Side-chain swaps in a nanobody against a Planococcaceae cytosolic protein

The target, a cytosolic protein from Planococcaceae or possibly one domain of it: MKLINWSYAKRYNIKATFDEFPHVVVLFRQIGGYYFIYSMKGLTPEHVPGRREYVQMEYLLNKELGQLDAYLRRKSR

The starting nanobody: DVQLVESGGGLVQAGGSLGLSCAASGTISSNNTMGWYRQAPGKQREMVATSLSDGDTEYADSAKGRFTISRDNAKNTVYLQMNSLKPEDTAVYYCNYIEFREGRGLKAYWGQGTQVTVSS

Backbone model:
Amino acid sequence: MKLINWSYAKRYNIKATFDEFPHVVVLFRQIGGYYFIYSMKGLTPEHVPGRREYVQMEYLLNKELGQLDAYLRRKSR
Amino acid sequence: DVQLVESGGGLVQAGGSLGLSCAASGTISSNNTMGWYRQAPGKQREMVATSLSDGDTEYADSAKGRFTISRDNAKNTVYLQMNSLKPEDTAVYYCNYIEFREGRGLKAYWGQGTQVTVSS
């Protein structure tokens, strides 16, 4: 999976797209110095990300934005 | 788990209006999306309108200006007001609920669908 592009949206939220889901816009919010997925637009019943893809999306965005260490430590939550 | 109860639908003449509603019950997350998709015979299911829990909305081009999605978060209910209906709006309309779980994935629920038929 590759992060295709991202941009800021409302109040420092992020929108991003990934190559495995080209028609899906993934929406991220920031909490505690890292980003997590709070929504997706453009999902279809035939092409829903599984848990692995969902976590990969979070990993890739946090890596891109320099928050990977904070993201990886959140697992204790 | 989440259960979806759809209501509305039916037969209407071209130019007419219909209202759909869908109530979500059970364990409802604060971080979810509700919306409407439709599937005409021989076609893929397509998004019509979606509403995020923060009030943001999205419409398909075919629905913009004619359809309005609204949401009552207290009742966990989404509504679709359909105006200026055309025969090409004829489809089964499906309610959708998606919850997003930090680091755990998403879970999608679909209604059984309600038929909307627009006569010429």

The site spans a target strand (Phe36 to Lys41), the following loop (Leu43 to Gly50) and a helix bearing Arg51 and Tyr54. Numbering is sequential along each chain, not by an antibody scheme. Every structure and outcome here is computed, and nothing is measured. Each candidate carries swaps in the binder and is compared with the best design so far.

Leu52 in CDR2 rests against target Ser39, and Arg101 in CDR3 has a backbone hydrogen bond to target Tyr54. Is Leu52→Thr with Arg101→Tyr expected to enhance or reduce affinity?

Prediction: reduce it. No reliable binding arrangement emerges, so contacts cannot show which swap is responsible.

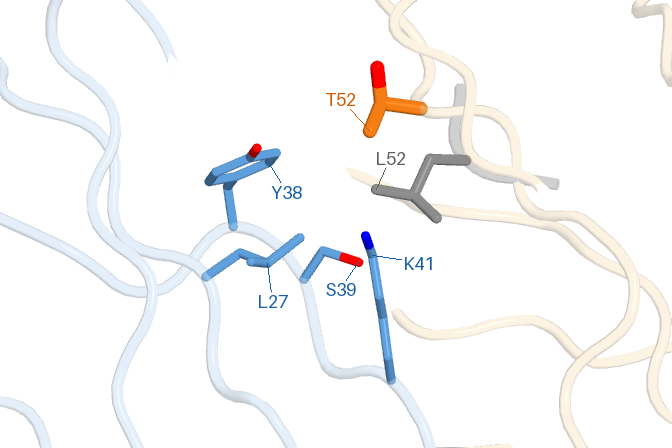
Leu52→Thr near target Tyr38, Ser39 and Lys41, with the old side chain gray, the new one orange and target residues blue. Here and below, any dashes link polar atoms that lie close in one sampled model; the discussion ignores those that don't recur across predictions.

Asp56 in CDR2 forms salt bridges with target Lys10 and Lys41, while Phe100 in CDR3 lies across target Tyr38, Ser39 and Met40. Would Asp56→Ala with Phe100→Gly bind less well?

Prediction: yes, far less well. The model cannot place this binder confidently. Losing a complementary charge and an aromatic ring together plausibly removes too much support.

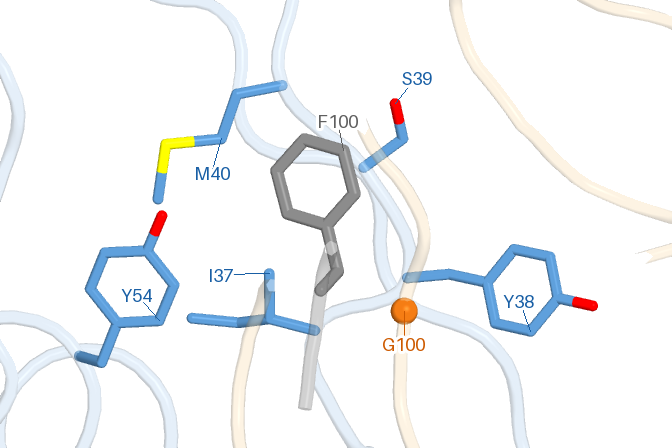
Phe100→Gly beside target Ile37 to Met40 and Tyr54.

Binder Glu58 in CDR2 touches target Lys41. Glu102 in CDR3 leans on target Phe36 and pairs with target Arg77. Does Glu58→Asp with Glu102→Gly strengthen or weaken binding?

Prediction: neither. Asp58 gains a salt bridge to target Lys41, while Gly102 only brushes target Tyr54. Gain and loss may cancel, or both may be minor. The starting design stays.

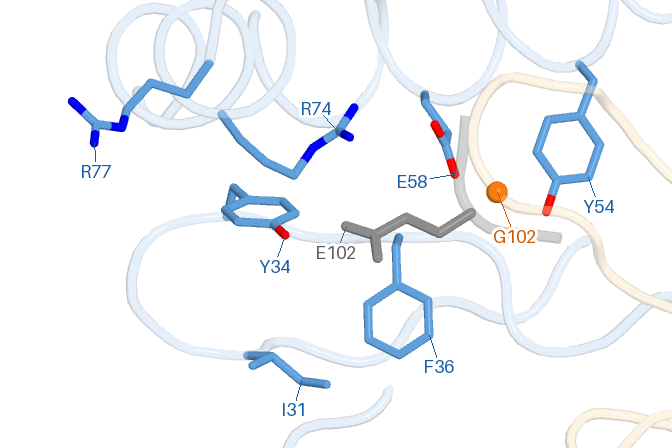
Glu102→Gly near target Phe36, Tyr54 and Arg77.

Neither Asn32 in CDR1 nor Ala108 in CDR3 touches the target consistently. Is Asn32→Leu with Ala108→Val expected to raise or lower affinity?

Prediction: raise it, and both swaps carry forward. Val108 reaches target Val48 and binder Asn96 meets target Pro45, although binder Tyr37, Arg45 and Leu52 lose contacts. Leu32 finds no steady partner. Covering more of the nonpolar target loop is a likely benefit, but neither swap is tested alone.

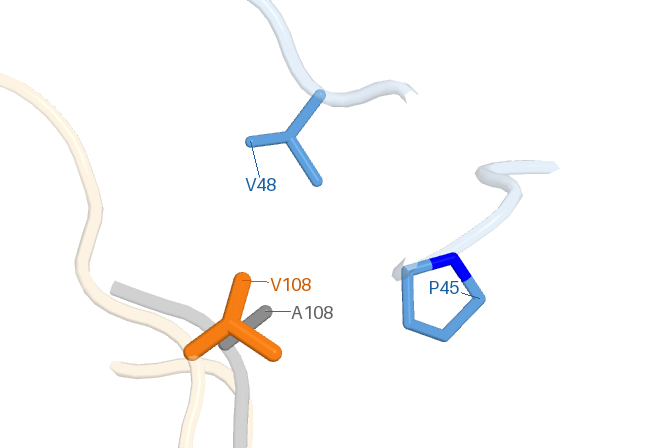
Ala108→Val beside target Pro45 and Val48.

Asp56 still pairs with target Lys10 and Lys41, and Phe100 now covers target Ile37 through Met40. Would Asp56→Arg with Phe100→Glu bind less well than the best design so far?

Prediction: yes, by a wide margin. No dependable complex forms in the model. Arginine would face like charges and glutamate a largely nonpolar surface, so either could be at fault.

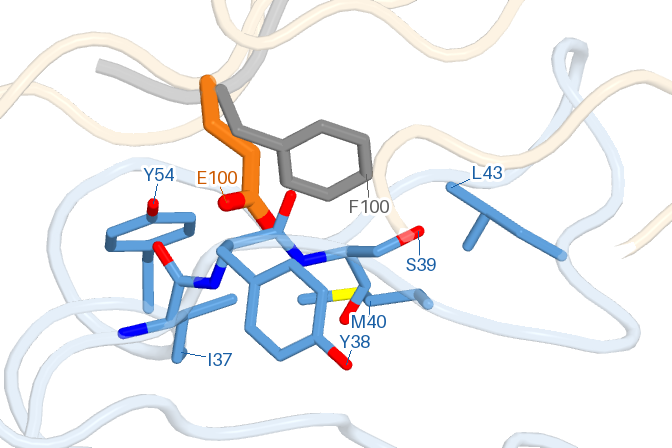
Phe100→Glu, laid onto the earlier design's pose, by target Ile37 to Met40.

Thr33 in CDR1 grazes target Ser39, and Asp56 holds its two target lysines. Does Thr33→Ala with Asp56→Phe strengthen or weaken binding?

Prediction: it weakens binding greatly. The binder's placement again becomes uncertain. Three different replacements of Asp56 now accompany large losses, suggesting that its charge matters, though each comes with a second swap.

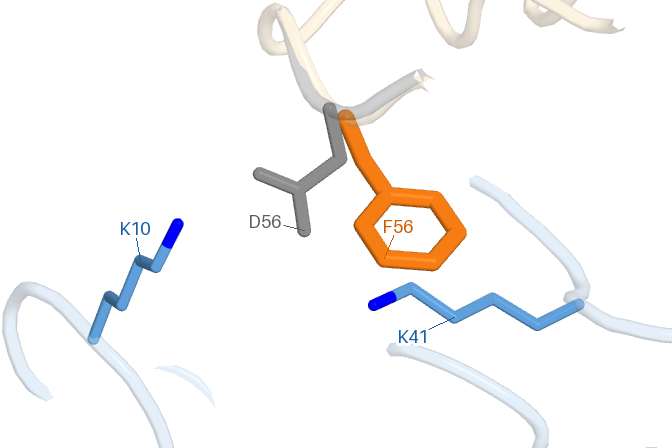
Asp56→Phe, laid onto the earlier design's pose, near target Lys10 and Lys41.

Leu106 in CDR3 nestles against target Met40, Val48 and Tyr54. Is Leu106→Ala expected to enhance or reduce affinity?

Prediction: enhance it, so the swap is kept. Ala106 still touches target Val48 and gains a hydrogen bond between its backbone and that of target Pro49. Binder Phe100 trades target Ile37 for Leu43. Leucine's extra bulk seems unnecessary, and trimming it may help this version of the loop settle.

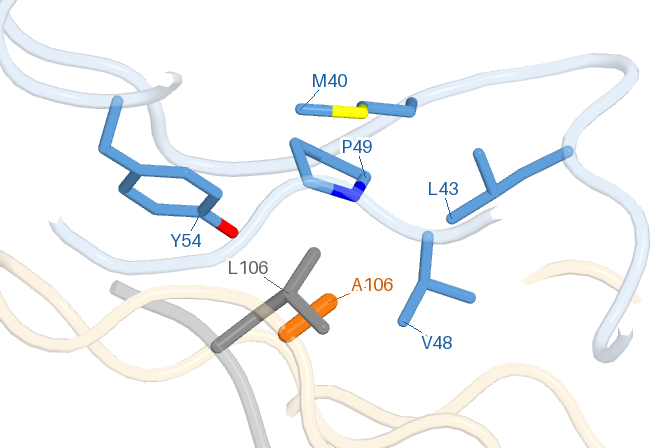
Leu106→Ala among target Met40, Val48, Pro49 and Tyr54.

Gly105 in CDR3 lies just within reach of target Pro49, Gly50, Arg51 and Tyr54. Would Gly105→Leu bind less well?

Prediction: yes, less well. Leu105 presses on target Gly50, Arg51 and Tyr54, but binder Phe100 leaves target Leu43. Despite the added contacts, the loop probably benefits from glycine's small size or backbone freedom.

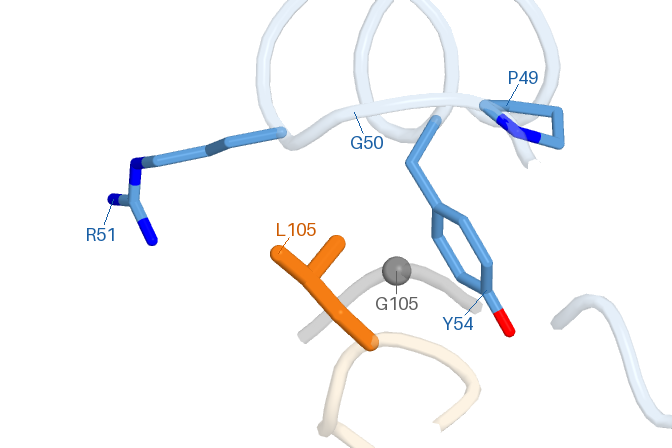
Gly105→Leu beside target Pro49, Gly50, Arg51 and Tyr54.

Arg101 now only skims target Tyr54, while Ala106 touches target Val48 and bonds to target Pro49. Does Arg101→Gly with Ala106→Ile strengthen or weaken binding?

Prediction: it weakens binding. The Gly101 backbone bonds to target Tyr54, and Ile106 contacts target Met40, Val48, Pro49 and Tyr54. However, the backbone bond at 106 disappears, as does binder Asn31's bond to target Tyr38. Branched isoleucine may hold the backbones apart, though the arginine's removal could also count.

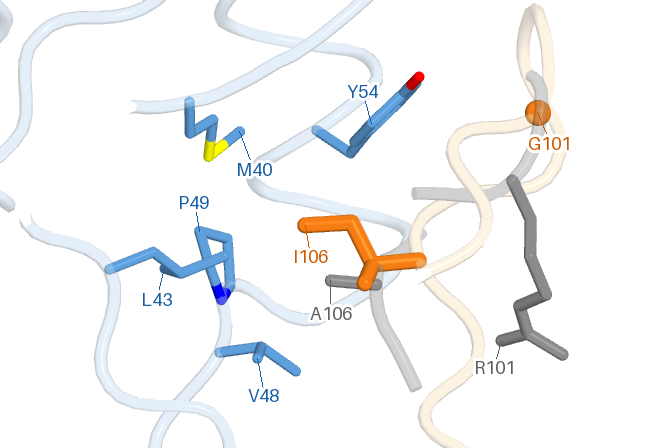
Ala106→Ile and Arg101→Gly near target Met40, Val48, Pro49 and Tyr54.

Asn96, at the base of CDR3, sits against target Pro45. Is Asn96→Ile expected to raise or lower affinity?

Prediction: lower it. Ile96 has no lasting target contact. Binder Tyr37 regains a backbone bond to target Leu43 and binder Glu58 touches target Lys41, but binder Asn31 loses its bond to target Tyr38. Shape seems to matter more here than hydrophobicity.

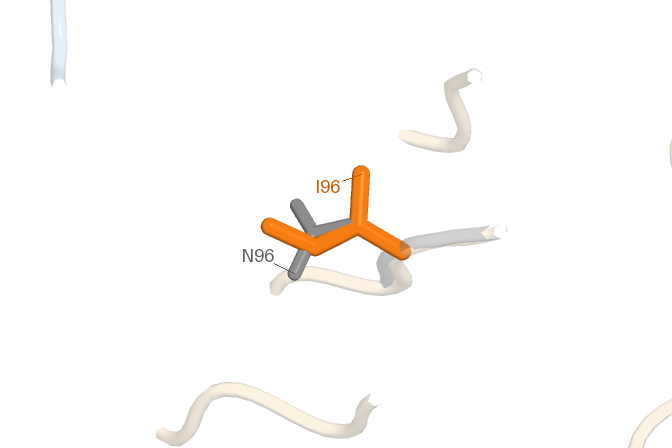
Asn96→Ile, with the old binder laid onto the new pose and no target residue close enough to draw.

Ser30 in CDR1 has no regular partner, Leu52 now lies against target Lys41, and Gly103 in CDR3 brushes target Arg51 and Tyr54. Would Ser30→Arg, Leu52→Asp and Gly103→Tyr together bind less well?

Prediction: no, better, and all three are retained. Asp52 forms a salt bridge with target Lys41, Tyr103 reaches target Lys75, and binder Asp54 pairs with target Arg29. Arg30 remains unengaged. An acid facing a lysine is an appealing explanation, but the credit cannot be divided.

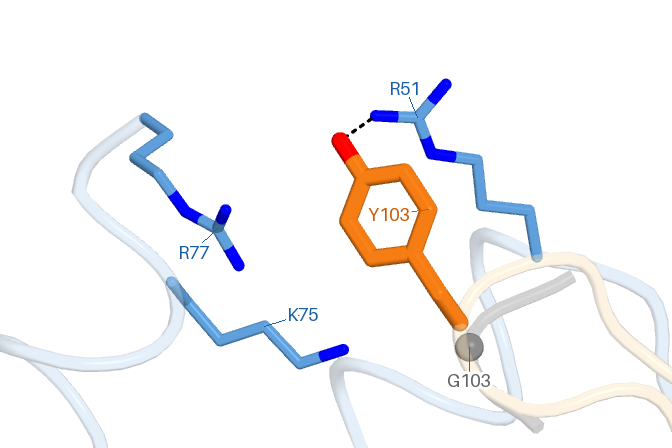
Gly103→Tyr near target Arg51, Lys75 and Arg77.

In CDR1, Asn31 touches target Tyr38 and bonds to its backbone, while Thr33 grazes target Ser39 and Met40. Does Asn31→Ile with Thr33→Val strengthen or weaken binding?

Prediction: it strengthens binding, giving a new best design so far. Ile31 has no steady contact and Val33 only skims target Leu43, but the binder shifts. Its Arg30 takes over the bond to target Tyr38, its Leu32 meets target Met40, and its Asp54 moves from target Arg29 to Lys41. Binder Phe100 leaves target Ser39 and Met40. The benefit probably comes indirectly, through this repositioning.

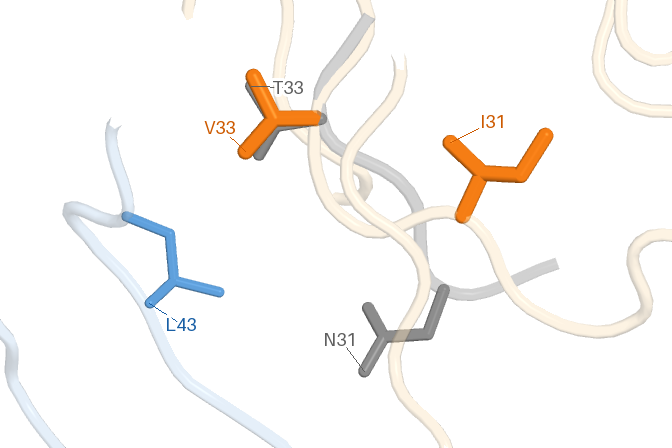
Asn31→Ile and Thr33→Val near target Leu43, with the old binder laid onto the new pose.

Leu32 now rests on target Met40, with Val33 at the edge of target Leu43. Is Leu32→Ser with Val33→Ile expected to enhance or reduce affinity?

Prediction: reduce it. Ile33 reaches target Leu43 and binder Phe100 returns to target Ser39 and Met40, but Ser32 loses contact. Binder Arg30 also releases target Tyr38, and binder Ile98 leaves target Val48. Small, polar serine is probably a poor cover for methionine, although the larger residue at 33 may contribute.

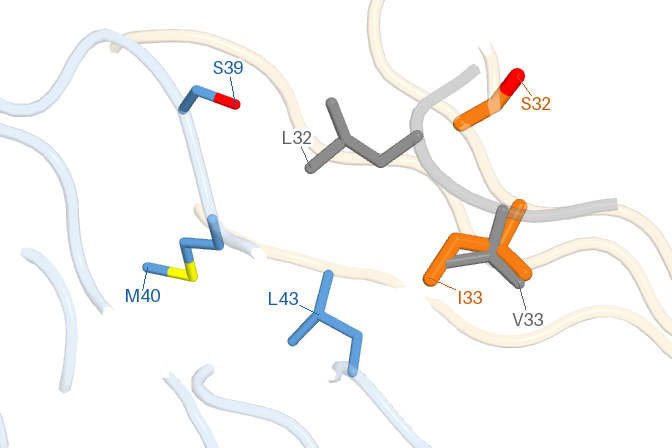
Leu32→Ser and Val33→Ile beside target Ser39, Met40 and Leu43.

Phe100 contacts target Ile37, Tyr38 and Tyr54, and Ala106 keeps its hold on target Val48 and Pro49. Would Phe100→Tyr with Ala106→Trp bind less well?

Prediction: yes, far less well. Tyr100 hydrogen-bonds to target Tyr54 but leaves the strand. Trp106 spreads from target Ile37 and Met40 across the loop to Tyr54, without the backbone bond, and binder Leu32 loses target Met40. The two larger side chains may be crowding one space.

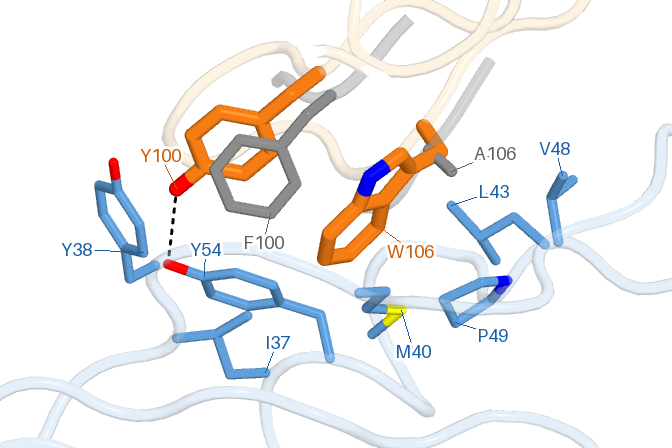
Ala106→Trp and Phe100→Tyr among target Ile37, Tyr38, Met40, Val48 and Tyr54.

Tyr103 now holds target Tyr54 through a backbone hydrogen bond. Does Tyr103→Gly strengthen or weaken binding?

Prediction: neither. Gly103 makes the same bond, which suggests that the ring adds little in this arrangement. With no gain, Tyr103 stays.

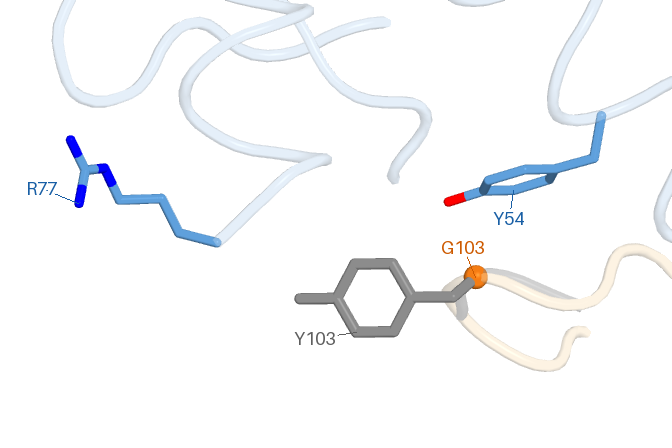
Tyr103→Gly near target Tyr54 and Arg77.

Val33 lightly touches target Leu43, as Arg101 does target Tyr54. Is Val33→Leu with Arg101→Lys expected to raise or lower affinity?

Prediction: lower it. Leu33 still only grazes target Leu43, Lys101 has no steady partner, and binder Phe100 adds target Met40. These small contact changes do not explain the loss.

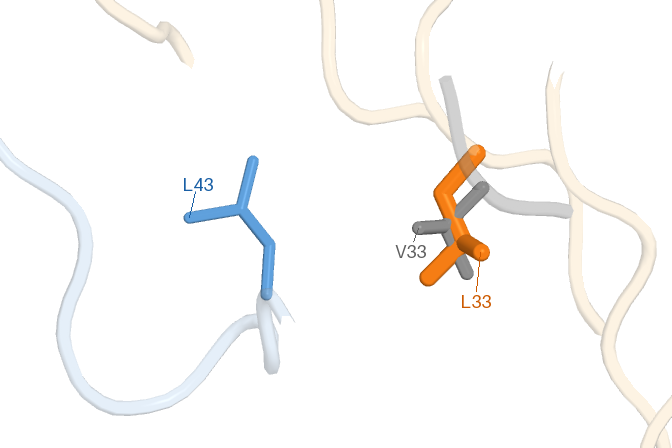
Val33→Leu beside target Leu43.

Arg30 bonds to the backbone of target Tyr38, Tyr103 bonds to target Tyr54, and Ala106 engages target Val48 and Pro49. Would Arg30→Ser, Tyr103→Gly and Ala106→Leu together bind less well?

Prediction: no, about as well, so the swaps are not kept. Ser30 loses its bond and Gly103 keeps its own. Leu106 contacts target Met40, Leu43 and Val48 while preserving the bond to target Pro49. Binder Leu32 and Val33 meet target Leu43, but binder Arg104 loses a backbone bond to target Arg51. Leucine evidently can fit this shifted arrangement, with gains and losses perhaps balancing.

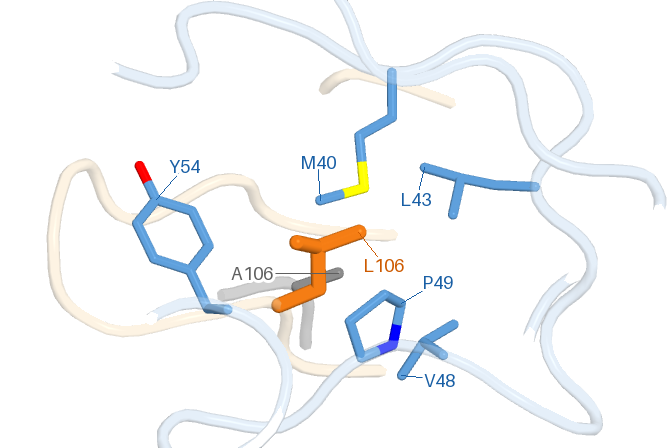
Ala106→Leu among target Met40, Leu43, Val48 and Pro49.

The overall best design carries Ser30→Arg, Asn31→Ile, Asn32→Leu, Thr33→Val, Leu52→Asp, Gly103→Tyr, Leu106→Ala and Ala108→Val. It is predicted to bind far better than the start, through a confidently modelled interface.

Its sequence: DVQLVESGGGLVQAGGSLGLSCAASGTISRILVMGWYRQAPGKQREMVATSDSDGDTEYADSAKGRFTISRDNAKNTVYLQMNSLKPEDTAVYYCNYIEFREYRGAKVYWGQGTQVTVSS

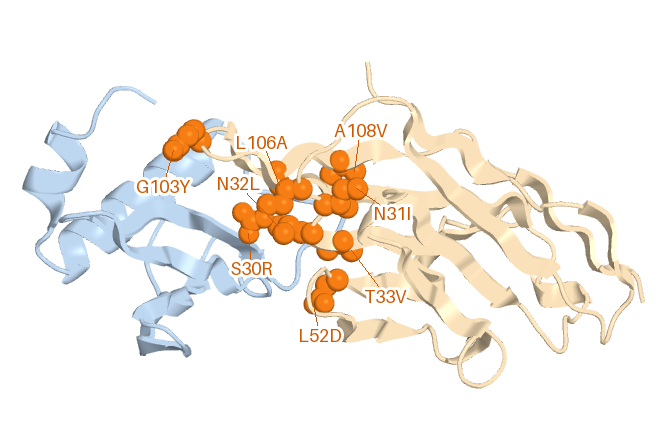
The whole final complex, with the target pale blue, the binder pale orange and side chains that differ from the start as orange spheres.

For this target, the predictions favor a cluster of acids facing its Lys41, supplied by binder Asp52, Asp54 and Asp56. They also favor nonpolar cover: binder Phe100 on target Ile37, Tyr38 and Tyr54, binder Leu32 on target Met40, and binder Ile98 and Val108 on the target loop around Pro45 and Val48. Binder Tyr37, Asn96 and Trp110 complete the surroundings of target Pro45.

The favored CDR3 lies close enough for backbone hydrogen bonds from positions 103, 104 and 106 to target Tyr54, Arg51 and Pro49, respectively. Glycine suits 105 and alanine suits 106, where leucine is tolerated in one combination, while 103 accepts tyrosine or glycine.

The clearest swaps to avoid are Gly105→Leu and Asn96→Ile, each predicted to weaken binding on its own. On the less certain evidence of paired swaps, the predictions also disfavor replacing Asp56, Phe100 or Arg101, putting serine at 32, enlarging Val33, and placing isoleucine or tryptophan at 106.